# Side-chain swaps in an antibody Fv against a SnoaL-like domain protein

The starting design is an antibody Fv modelled against a SnoaL-like domain-containing protein, which it meets mostly through its heavy chain.

Target: MSFRTTSEVVHRFNRAFLERDTSSLAELIAEDCVMEARGPAPDGARYEGLAECLEFCRSLVEDRAGRFEPEAVVVTGERAMVRWRYRFGDGPADSVRGVNLVLVRDGRIVESLGYGKTTGDAPSPAFRARP

Starting Fv: VH: QITLKESGPTLVKPTQTLTLTCTFSGFSLTNVLVRISWIRQPPGKALEWLASISERYGNLNNPSLKSRLTVTKDTSKNQVVLTMTNMDPVDTATYYCARERWLFFLGFLFDVWGQGTLVTVSS VL: DIQMTQSPSSLSTSVGDRVTITCRASQGLGIYIAWYQQKPGKAPKLLIYASRLLASGVASRFSGSGSGTDFTFTISSLQPEDVATYFCQQTYYPVYTFGQGTKLEIK

In silico complex, binder last:
Amino acid sequence: MSFRTTSEVVHRFNRAFLERDTSSLAELIAEDCVMEARGPAPDGARYEGLAECLEFCRSLVEDRAGRFEPEAVVVTGERAMVRWRYRFGDGPADSVRGVNLVLVRDGRIVESLGYGKTTGDAPSPAFRARP
Amino acid sequence: QITLKESGPTLVKPTQTLTLTCTFSGFSLTNVLVRISWIRQPPGKALEWLASISERYGNLNNPSLKSRLTVTKDTSKNQVVLTMTNMDPVDTATYYCARERWLFFLGFLFDVWGQGTLVTVSS
Amino acid sequence: DIQMTQSPSSLSTSVGDRVTITCRASQGLGIYIAWYQQKPGKAPKLLIYASRLLASGVASRFSGSGSGTDFTFTISSLQPEDVATYFCQQTYYPVYTFGQGTKLEIK
């Protein structure tokens, strides 16, 4: 039996966000998955294992304050780069763009590392925000 | 139901060490999105953040008070302890503990606060 | 540290009036600001986060707006139970800093 391809996994994962449907997330995430959010600085919040990663993903999918808009997916082997926009209003200042670096093995996400742009008019001190 | 409650002395003499305990329930510090924070408010003045602690990421202290502050935790008792040395009358304030949340793209916030405890520093 | 400057420092107005409080940050915050209500002798209560989003259970007469350095908090129709001190907090970066507060009274 062949596993889902990296492209299939990532597109199904993106659909959960677009459709706000968490029902398939557990089958797309590995038991030993590691996820890092794009913030806060310096390294972003880190989630380890299926339970933590699911809770993180569900909180993002169910976030009624805004929505993720996938912009592009670039796949190379087991890795994908997912460019996205998180939109929380209609104006130019009401969104942020970012990218997740994703590793898929055996049809499941094993690593997802988030990076994002900032909105500041000056150098962001956010890279020192986390303890 | 999420609750936090501060306990400790209400009167401290100058130069003494203040020790306050925050007892919390309804959530766990093992949640990677959560910290316990200490914030104080001198009478009639603005709130001042003192320190935050998480299970995984350790402590963050306000640099202006760094040498005077220690925050420790006892997760088996759902308690966080603030220790502040060399108290001075200017440290007279209501001391709060609060749950600090990281909401990803939406920032940090203090969504649940304890009732606070007034600590008076005087002879 | 990021300075948060509130205006006005106090305000006295009538039930049913619109209340506007402003907060200015010493540097750009994007949308990373929260607003709190504090009644005398009570702990602060979160009302608004991310500049404009209502916290759970908060009445719809409360609203917020702004980005960058200039932020506004509004009560669309003042109610008697809204007598309190209101303050902003930058949620962008520790050291977390708060505005000095606006004391709101009903005349």
């Amino acid at each position: 039996m062949s596993f889902r391809t990296t492209s299939e996994v990532v597109h199904r994962f993106n659909r959960a966000f677009l459709e706000r449907d968490t029902s398939s997330l557990a089958e797309l995430i590995a038991e030993d998955c590691v996820m890092e959010a794009r913030g806060p600085a310096p390294d972003g919040a880190r989630y380890e294992g299926l339970a933590e990663c699911l809770e993180f993903c569900r909180s993002l999918v169910e976030d009624r304050a805004g929505r993720f808009e996938p912009e592009a997916v670039v796949v190379t082997g087991e890795r994908a780069m997912v460019r996205w926009r998180y939109r929380f209003g209609d104006g130019p200042a009401d969104s942020v763009r970012g990218v997740n670096l994703v590793l898929v093995r055996d049809g499941r996400i094993v690593e997802s590392l988030g990076y994002g742009k900032t909105t500041g008019d000056a150098p962001s001190p956010a890279f020192r925000a986390r303890p | 139901q999420i609750t936090l409650k501060e306990s400790g002395p209400t009167l401290v003499k100058p130069t003494q060490t203040l020790t306050l305990t925050c007892t919390f329930s309804g959530f766990s510090l093992t949640n990677v999105l959560v910290r316990i924070s200490w914030i104080r408010q001198p009478p009639g003045k603005a709130l001042e953040w003192l320190a935050s602690i998480s299970e995984r990421y350790g402590n963050l202290n306000n640099p202006s008070l760094k040498s005077r502050l220690t925050v420790t935790k006892d997760t088996s008792k759902n308690q966080v302890v603030l220790t502040m040395t060399n108290m001075d009358p200017v440290d007279t304030a209501t001391y709060y503990c609060a749950r600090e949340r990281w909401l990803f793209f939406l920032g940090f916030l203090f969504d649940v606060w304890g009732q606070g405890t007034l600590v008076t520093v005087s002879s | 540290d990021i300075q948060m400057t509130q205006s006005p420092s106090s305000l006295s107005t009538s039930v049913g009036d619109r209340v506007t409080i402003t907060c200015r940050a010493s540097q750009g915050l994007g949308i990373y600001i929260a607003w709190y209500q504090q009644k005398p002798g009570k702990a602060p209560k979160l009302l608004i986060y991310a500049s404009r989003l209502l916290a759970s259970g908060v009445a719809s007469r409360f609203s917020g707006s702004g980005s960058g350095t200039d932020f506004t908090f509004t009560i669309s129709s003042l109610q008697p139970e809204d007598v309190a001190t209101y303050f902003c907090q930058q949620t962008y970066y520790p050291v977390y800093t708060f505005g000095q507060g606006t004391k709101l009274e009903i005349k």

All structures are computed, and each effect on binding reflects a structure predictor's assessment of the interface, not a measurement. H: and L: mark the binder's heavy and light chains, target residues have no prefix, and numbering is sequential along each chain.

In CDR-H3, H:F105 nestles among R38 and the strand residues F68, W84, Y86 and V96. H:F104 lies against helical F56 and L60, and H:W102 covers G39 and P40. In CDR-H2, H:R56 and H:Y57 hydrogen-bond to the R46 backbone, while the light chain reaches F88 through L:I31. Each round modifies the template, the best design so far, and is compared with it.

## Round 1: L:R52->T

L:R52->T, in CDR-L2, is predicted to destabilize the complex and is dropped. The arginine only grazes F88, and the variant cannot be placed reliably, so the contacts leave the loss unexplained.

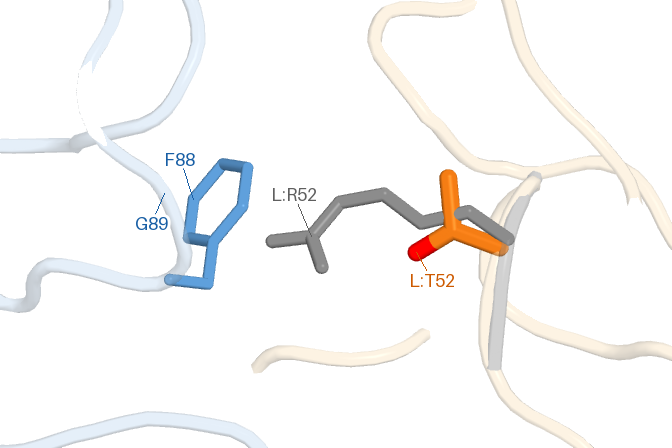
L:R52->T overlaid on the template's pose near F88 and G89, with the old side chain gray, the new one orange and target residues blue. In every panel, a dashed line is a polar contact in that particular model; some don't hold up in repeat predictions, and the text doesn't count them.

## Round 2: L:Y93->D + L:P94->M

The prediction for L:Y93->D + L:P94->M is a less stable complex, so the template stands. Neither original residue touches the target consistently, and the variant's placement is uncertain. Losing proline's rigidity may disturb CDR-L3.

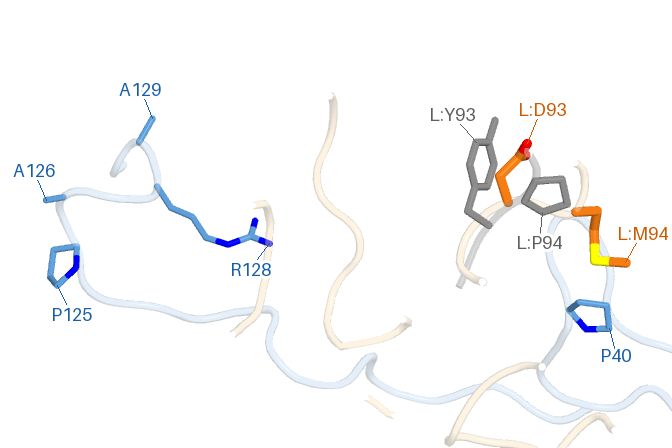
L:Y93->D + L:P94->M with P40, P125, A126, R128 and A129.

## Round 3: L:L53->D + L:Y93->R

Together, L:L53->D + L:Y93->R are predicted to destabilize the complex, and neither is kept. The CDR-L2 leucine brushes A65, while the tyrosine has no regular partner. Without a dependable model of the variant, neither new charge can be blamed.

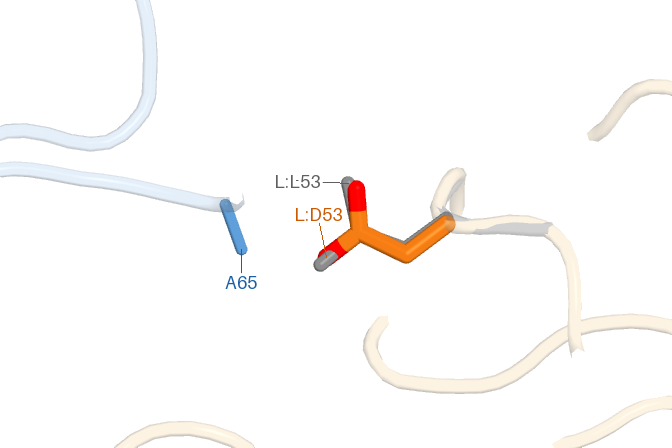
L:L53->D beside A65, overlaid on the template's pose.

## Round 4: H:V32->P + H:L33->F

H:V32->P + H:L33->F leaves predicted stability about the same, and the template is unchanged. In CDR-H1, proline keeps valine's contact with Y47 and adds E55. Phenylalanine exchanges a light touch on Y47 for F56, S59 and L60. The added contacts bring no evident net benefit.

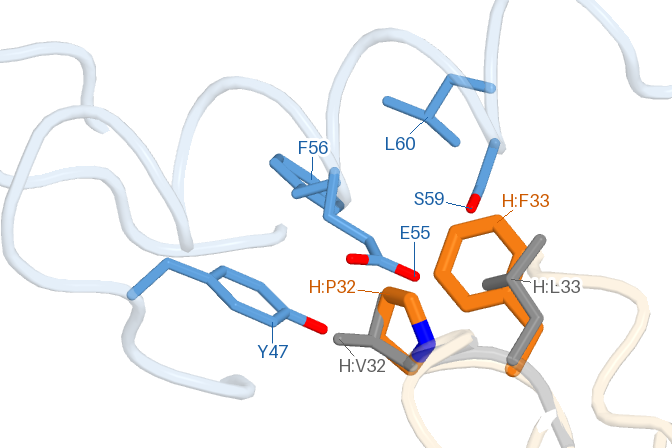
H:V32->P + H:L33->F with Y47, E55, F56, S59 and L60, the old binder overlaid on the new pose.

## Round 5: L:Y92->L

Predicted stability hardly changes with L:Y92->L, which is not adopted. Neither side chain engages the target consistently from this CDR-L3 position, which fits the neutral result.

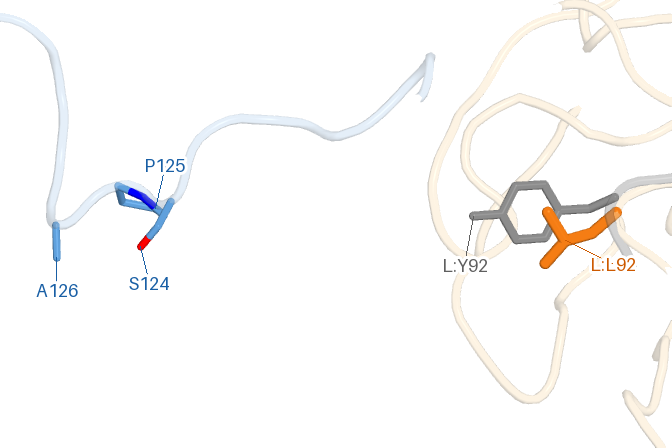
L:Y92->L with S124, P125 and A126.

## Round 6: H:W102->Y + H:F105->A

H:W102->Y + H:F105->A is predicted to stabilize the complex and becomes the template. Tyrosine covers G39 and P40 as tryptophan does. Alanine keeps only Y86 of phenylalanine's partners, but its backbone hydrogen-bonds to T119. H:F104 now reaches W84, and H:N31 bonds to E55. Trimming CDR-H3 may let it settle better against the strands, though neither swap is tested alone.

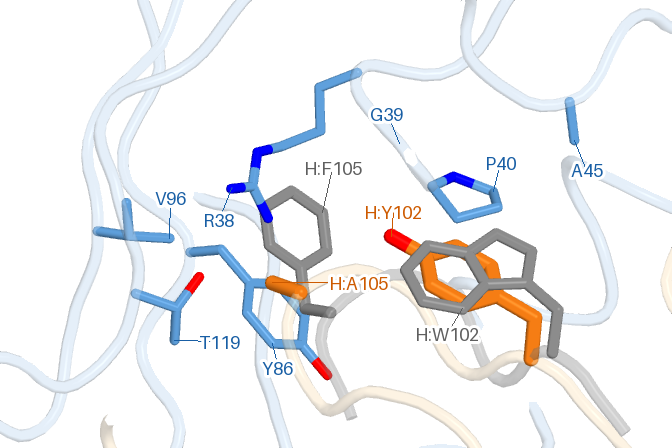
H:W102->Y + H:F105->A with R38, G39, P40, Y86, V96 and T119.

## Round 7: H:R56->H + H:L103->Y

With H:R56->H + H:L103->Y, predicted stability falls, and the pair is discarded. Arginine's salt bridge to E52 and hydrogen bond to R46 give way to a faint E52 contact, as might be expected of a shorter, mostly neutral histidine. In CDR-H3, tyrosine skims A65 where leucine has no consistent partner. The binder also shifts, losing CDR-H1 contacts with E55 and Y47.

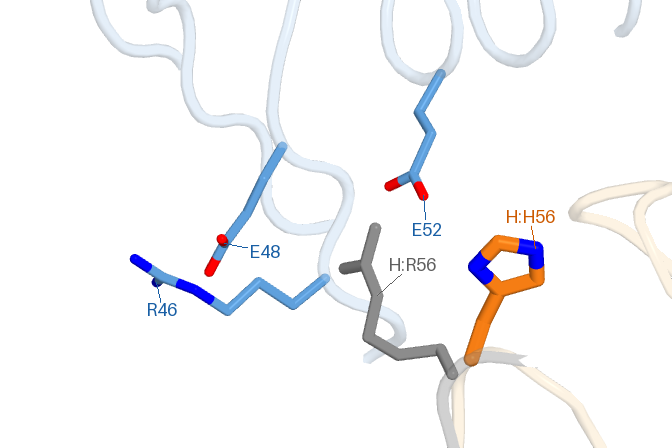
H:R56->H with R46, E48 and E52.

## Round 8: H:N31->D + L:I31->N

H:N31->D + L:I31->N is predicted to destabilize the complex, so the template holds. Aspartate loses asparagine's hydrogen bond to E55, plausibly because the two acids repel. In CDR-L1, asparagine retains isoleucine's contacts with T119 and G120 and hydrogen-bonds to T119, but gives up the hydrophobic contact with F88.

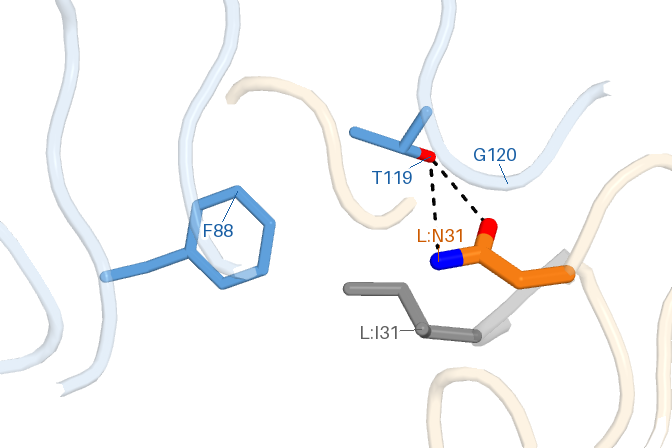
L:I31->N with F88, T119 and G120.

## Round 9: H:L33->F + L:G30->D

The prediction for H:L33->F + L:G30->D is a more stable complex, and both swaps carry forward. Position H:33 again trades Y47 for F56, S59 and L60, and H:N31 switches from E55 to S59. In CDR-L1, glycine's glancing contacts with T119 and D121 give way to an acid close to D121. That looks unfavorable, making the ring's fit against the helix the likelier benefit. If so, proline may mask that benefit in round 4.

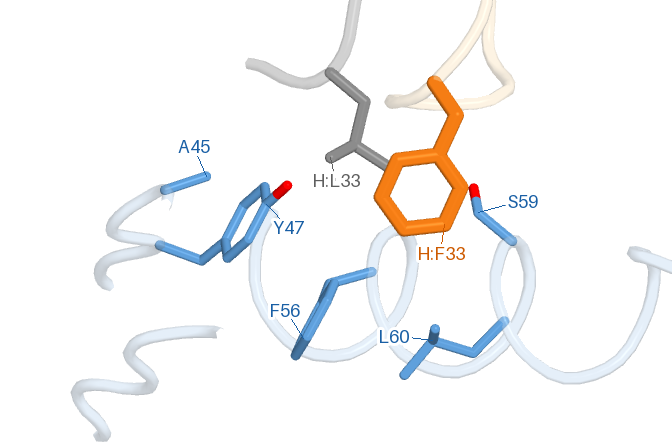
H:L33->F with Y47, F56, S59 and L60.

## Round 10: H:F33->Q + H:Y102->F

Combining H:F33->Q + H:Y102->F is predicted to destabilize the complex, and neither stays. Glutamine hydrogen-bonds to Y47 and S59 but abandons F56 and L60. Either ring at H:102 covers G39 and P40, so lost hydrophobic contact at H:33 is the more plausible cause.

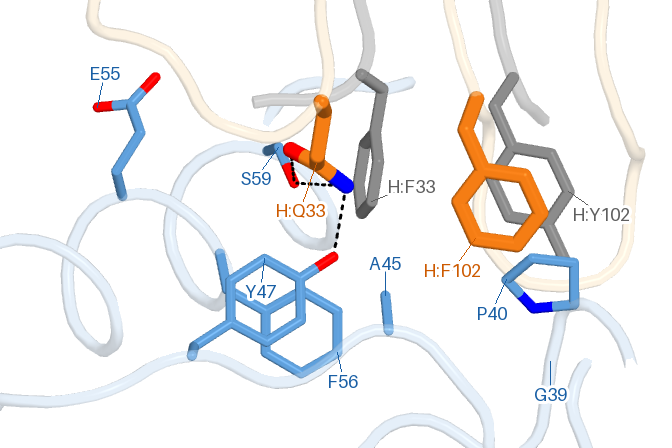
H:F33->Q + H:Y102->F with G39, P40, Y47, F56 and S59.

## Round 11: H:Y57->F + H:F104->S

H:Y57->F + H:F104->S is predicted to destabilize the complex severely and is rejected. In the template, H:Y57 leans on Y47, and H:F104 sits among R38, L60, F68, W84 and Y86. The variant has no trustworthy placement, but a small, polar serine probably cannot fill that largely aromatic site.

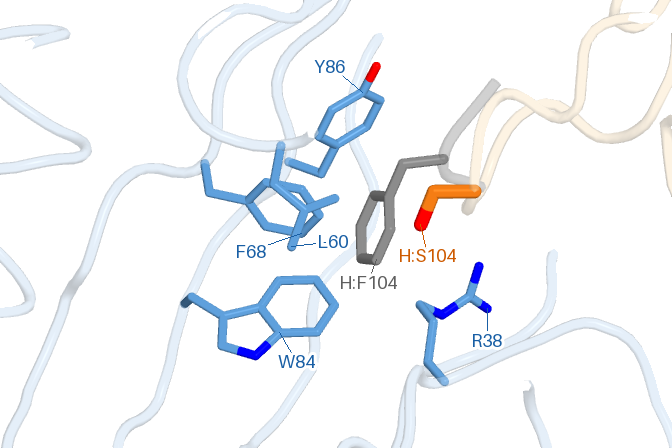
H:F104->S with R38, L60, F68, W84 and Y86.

## Round 12: H:L103->N

On its own, H:L103->N is predicted to stabilize the complex, and it joins the template. Leucine rests against A65, whereas asparagine hydrogen-bonds to D63 and Y86. Neighboring H:F104 loses L60 but gains a backbone hydrogen bond to R38. A compact amide, able to donate and accept hydrogen bonds, seems well suited to this polar spot.

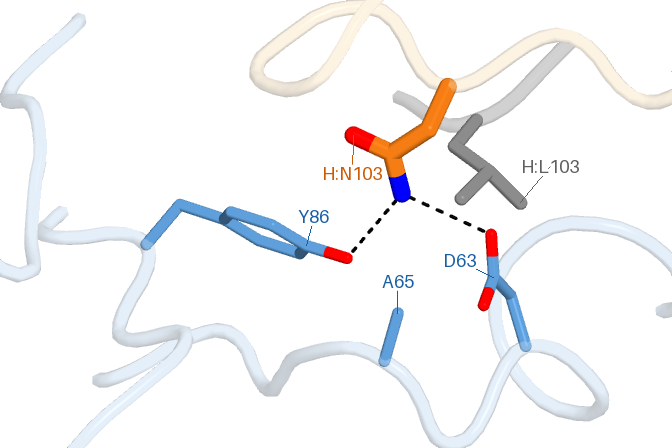
H:L103->N with D63, A65 and Y86.

## Round 13: H:N103->Y

After H:N103->Y, predicted stability drops sharply, so asparagine stays. The swap removes the amide that bonds to D63 and Y86, and the variant's position is unresolved. Tyrosine may be too bulky to put its hydroxyl in the same place.

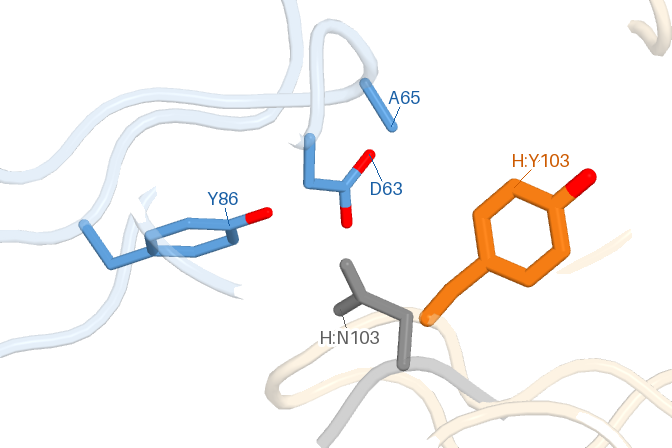
H:N103->Y with D63, A65 and Y86.

## Round 14: H:F33->N + L:Y32->K

H:F33->N + L:Y32->K is predicted to destabilize the complex greatly and is set aside. Asparagine replaces the ring's broad helix contact with a hydrogen bond to S59. In CDR-L1, tyrosine lightly touches T119, whereas lysine brings a positive charge near R38. Lost packing and repulsion may both contribute, and the backbone bonds from H:V32 to S59 and H:A105 to T119 also disappear.

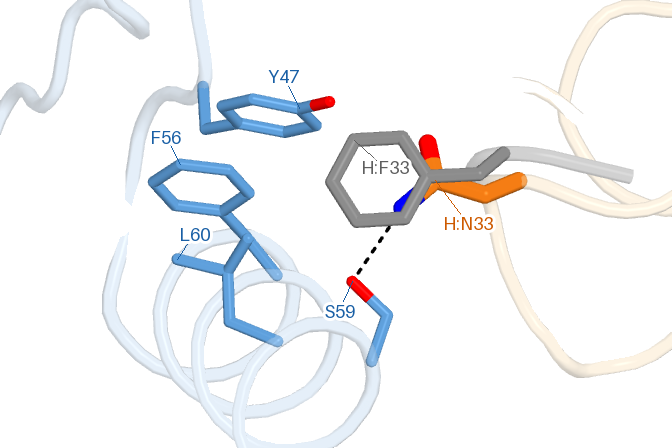
H:F33->N with Y47, F56, S59 and L60.

## Round 15: H:T30->R

H:T30->R makes little difference to predicted stability and is not retained. This CDR-H1 threonine grazes E55 and S59. Arginine forms a salt bridge with E55 but also approaches R58, so attraction and repulsion may cancel.

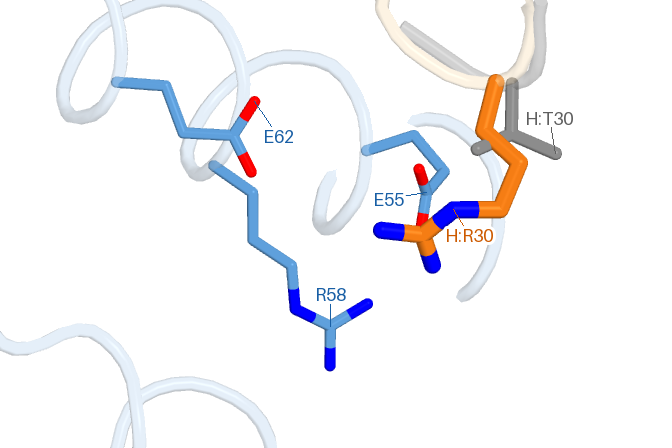
H:T30->R with E55, R58 and E62.

## Round 16: H:N31->M + H:Y102->W

For H:N31->M + H:Y102->W, a large destabilization is predicted, and the template remains. Methionine loses asparagine's contact with S59 and hydrogen bond to E62. Tryptophan adds A37 and A45 to G39 and P40, yet the H:R101 salt bridge to D63 vanishes, as do the backbone bonds of H:V32 and H:A105. The extra surface apparently cannot make up for this polar network.

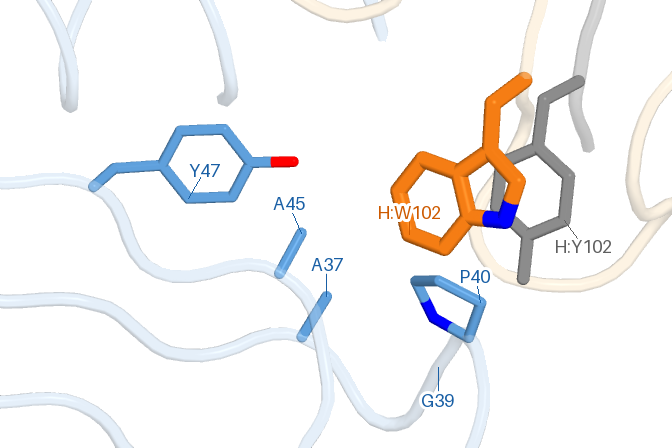
H:Y102->W with A37, G39, P40, A45 and Y47.

## The resulting design

The best design comes from round 12 and carries H:L33->F + H:W102->Y + H:L103->N + H:F105->A + L:G30->D. Its complex is predicted to be far more stable than the starting one, and the interface is modelled with confidence.

Final Fv: VH: QITLKESGPTLVKPTQTLTLTCTFSGFSLTNVFVRISWIRQPPGKALEWLASISERYGNLNNPSLKSRLTVTKDTSKNQVVLTMTNMDPVDTATYYCARERYNFALGFLFDVWGQGTLVTVSS VL: DIQMTQSPSSLSTSVGDRVTITCRASQGLDIYIAWYQQKPGKAPKLLIYASRLLASGVASRFSGSGSGTDFTFTISSLQPEDVATYFCQQTYYPVYTFGQGTKLEIK

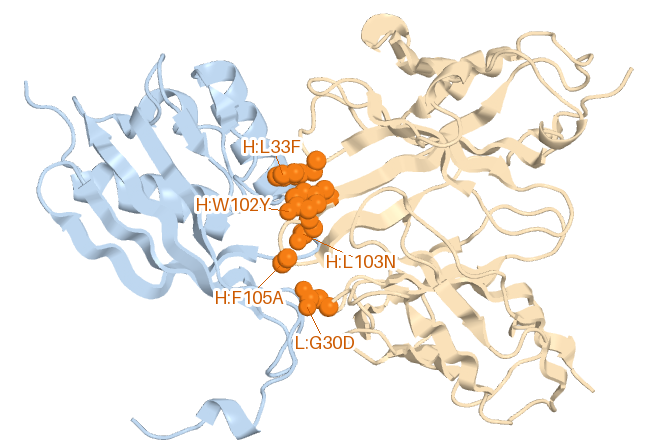
The whole final complex, with the target pale blue, the binder pale orange and side chains that differ from the start as orange spheres.

## What this target wants

The predictions favor heavy-chain aromatics on three surfaces: H:F33 against helical F56 and L60, H:F104 among F68, W84 and Y86, and H:Y102 over G39 and P40. A small H:A105 accompanies them, with its backbone bonded to T119. These preferences all rest on paired swaps. The cleanest evidence is at H:103, where asparagine, bonding to D63 and Y86, outperforms both leucine and tyrosine.

Around this core, the favored design meets the target's acids with an amide or a positive charge: H:N31 with E62, H:R56 with E52, H:R101 with D63 and L:R52 with D94. Hydrophobic L:I31 and L:L53 rest on the target's loops.

The predictions argue against polar replacements at H:33 or H:104, a large ring at H:103, an acid at H:31 and a positive charge near R38. They also suggest caution with light-chain loop residues, even those that appear to touch very little.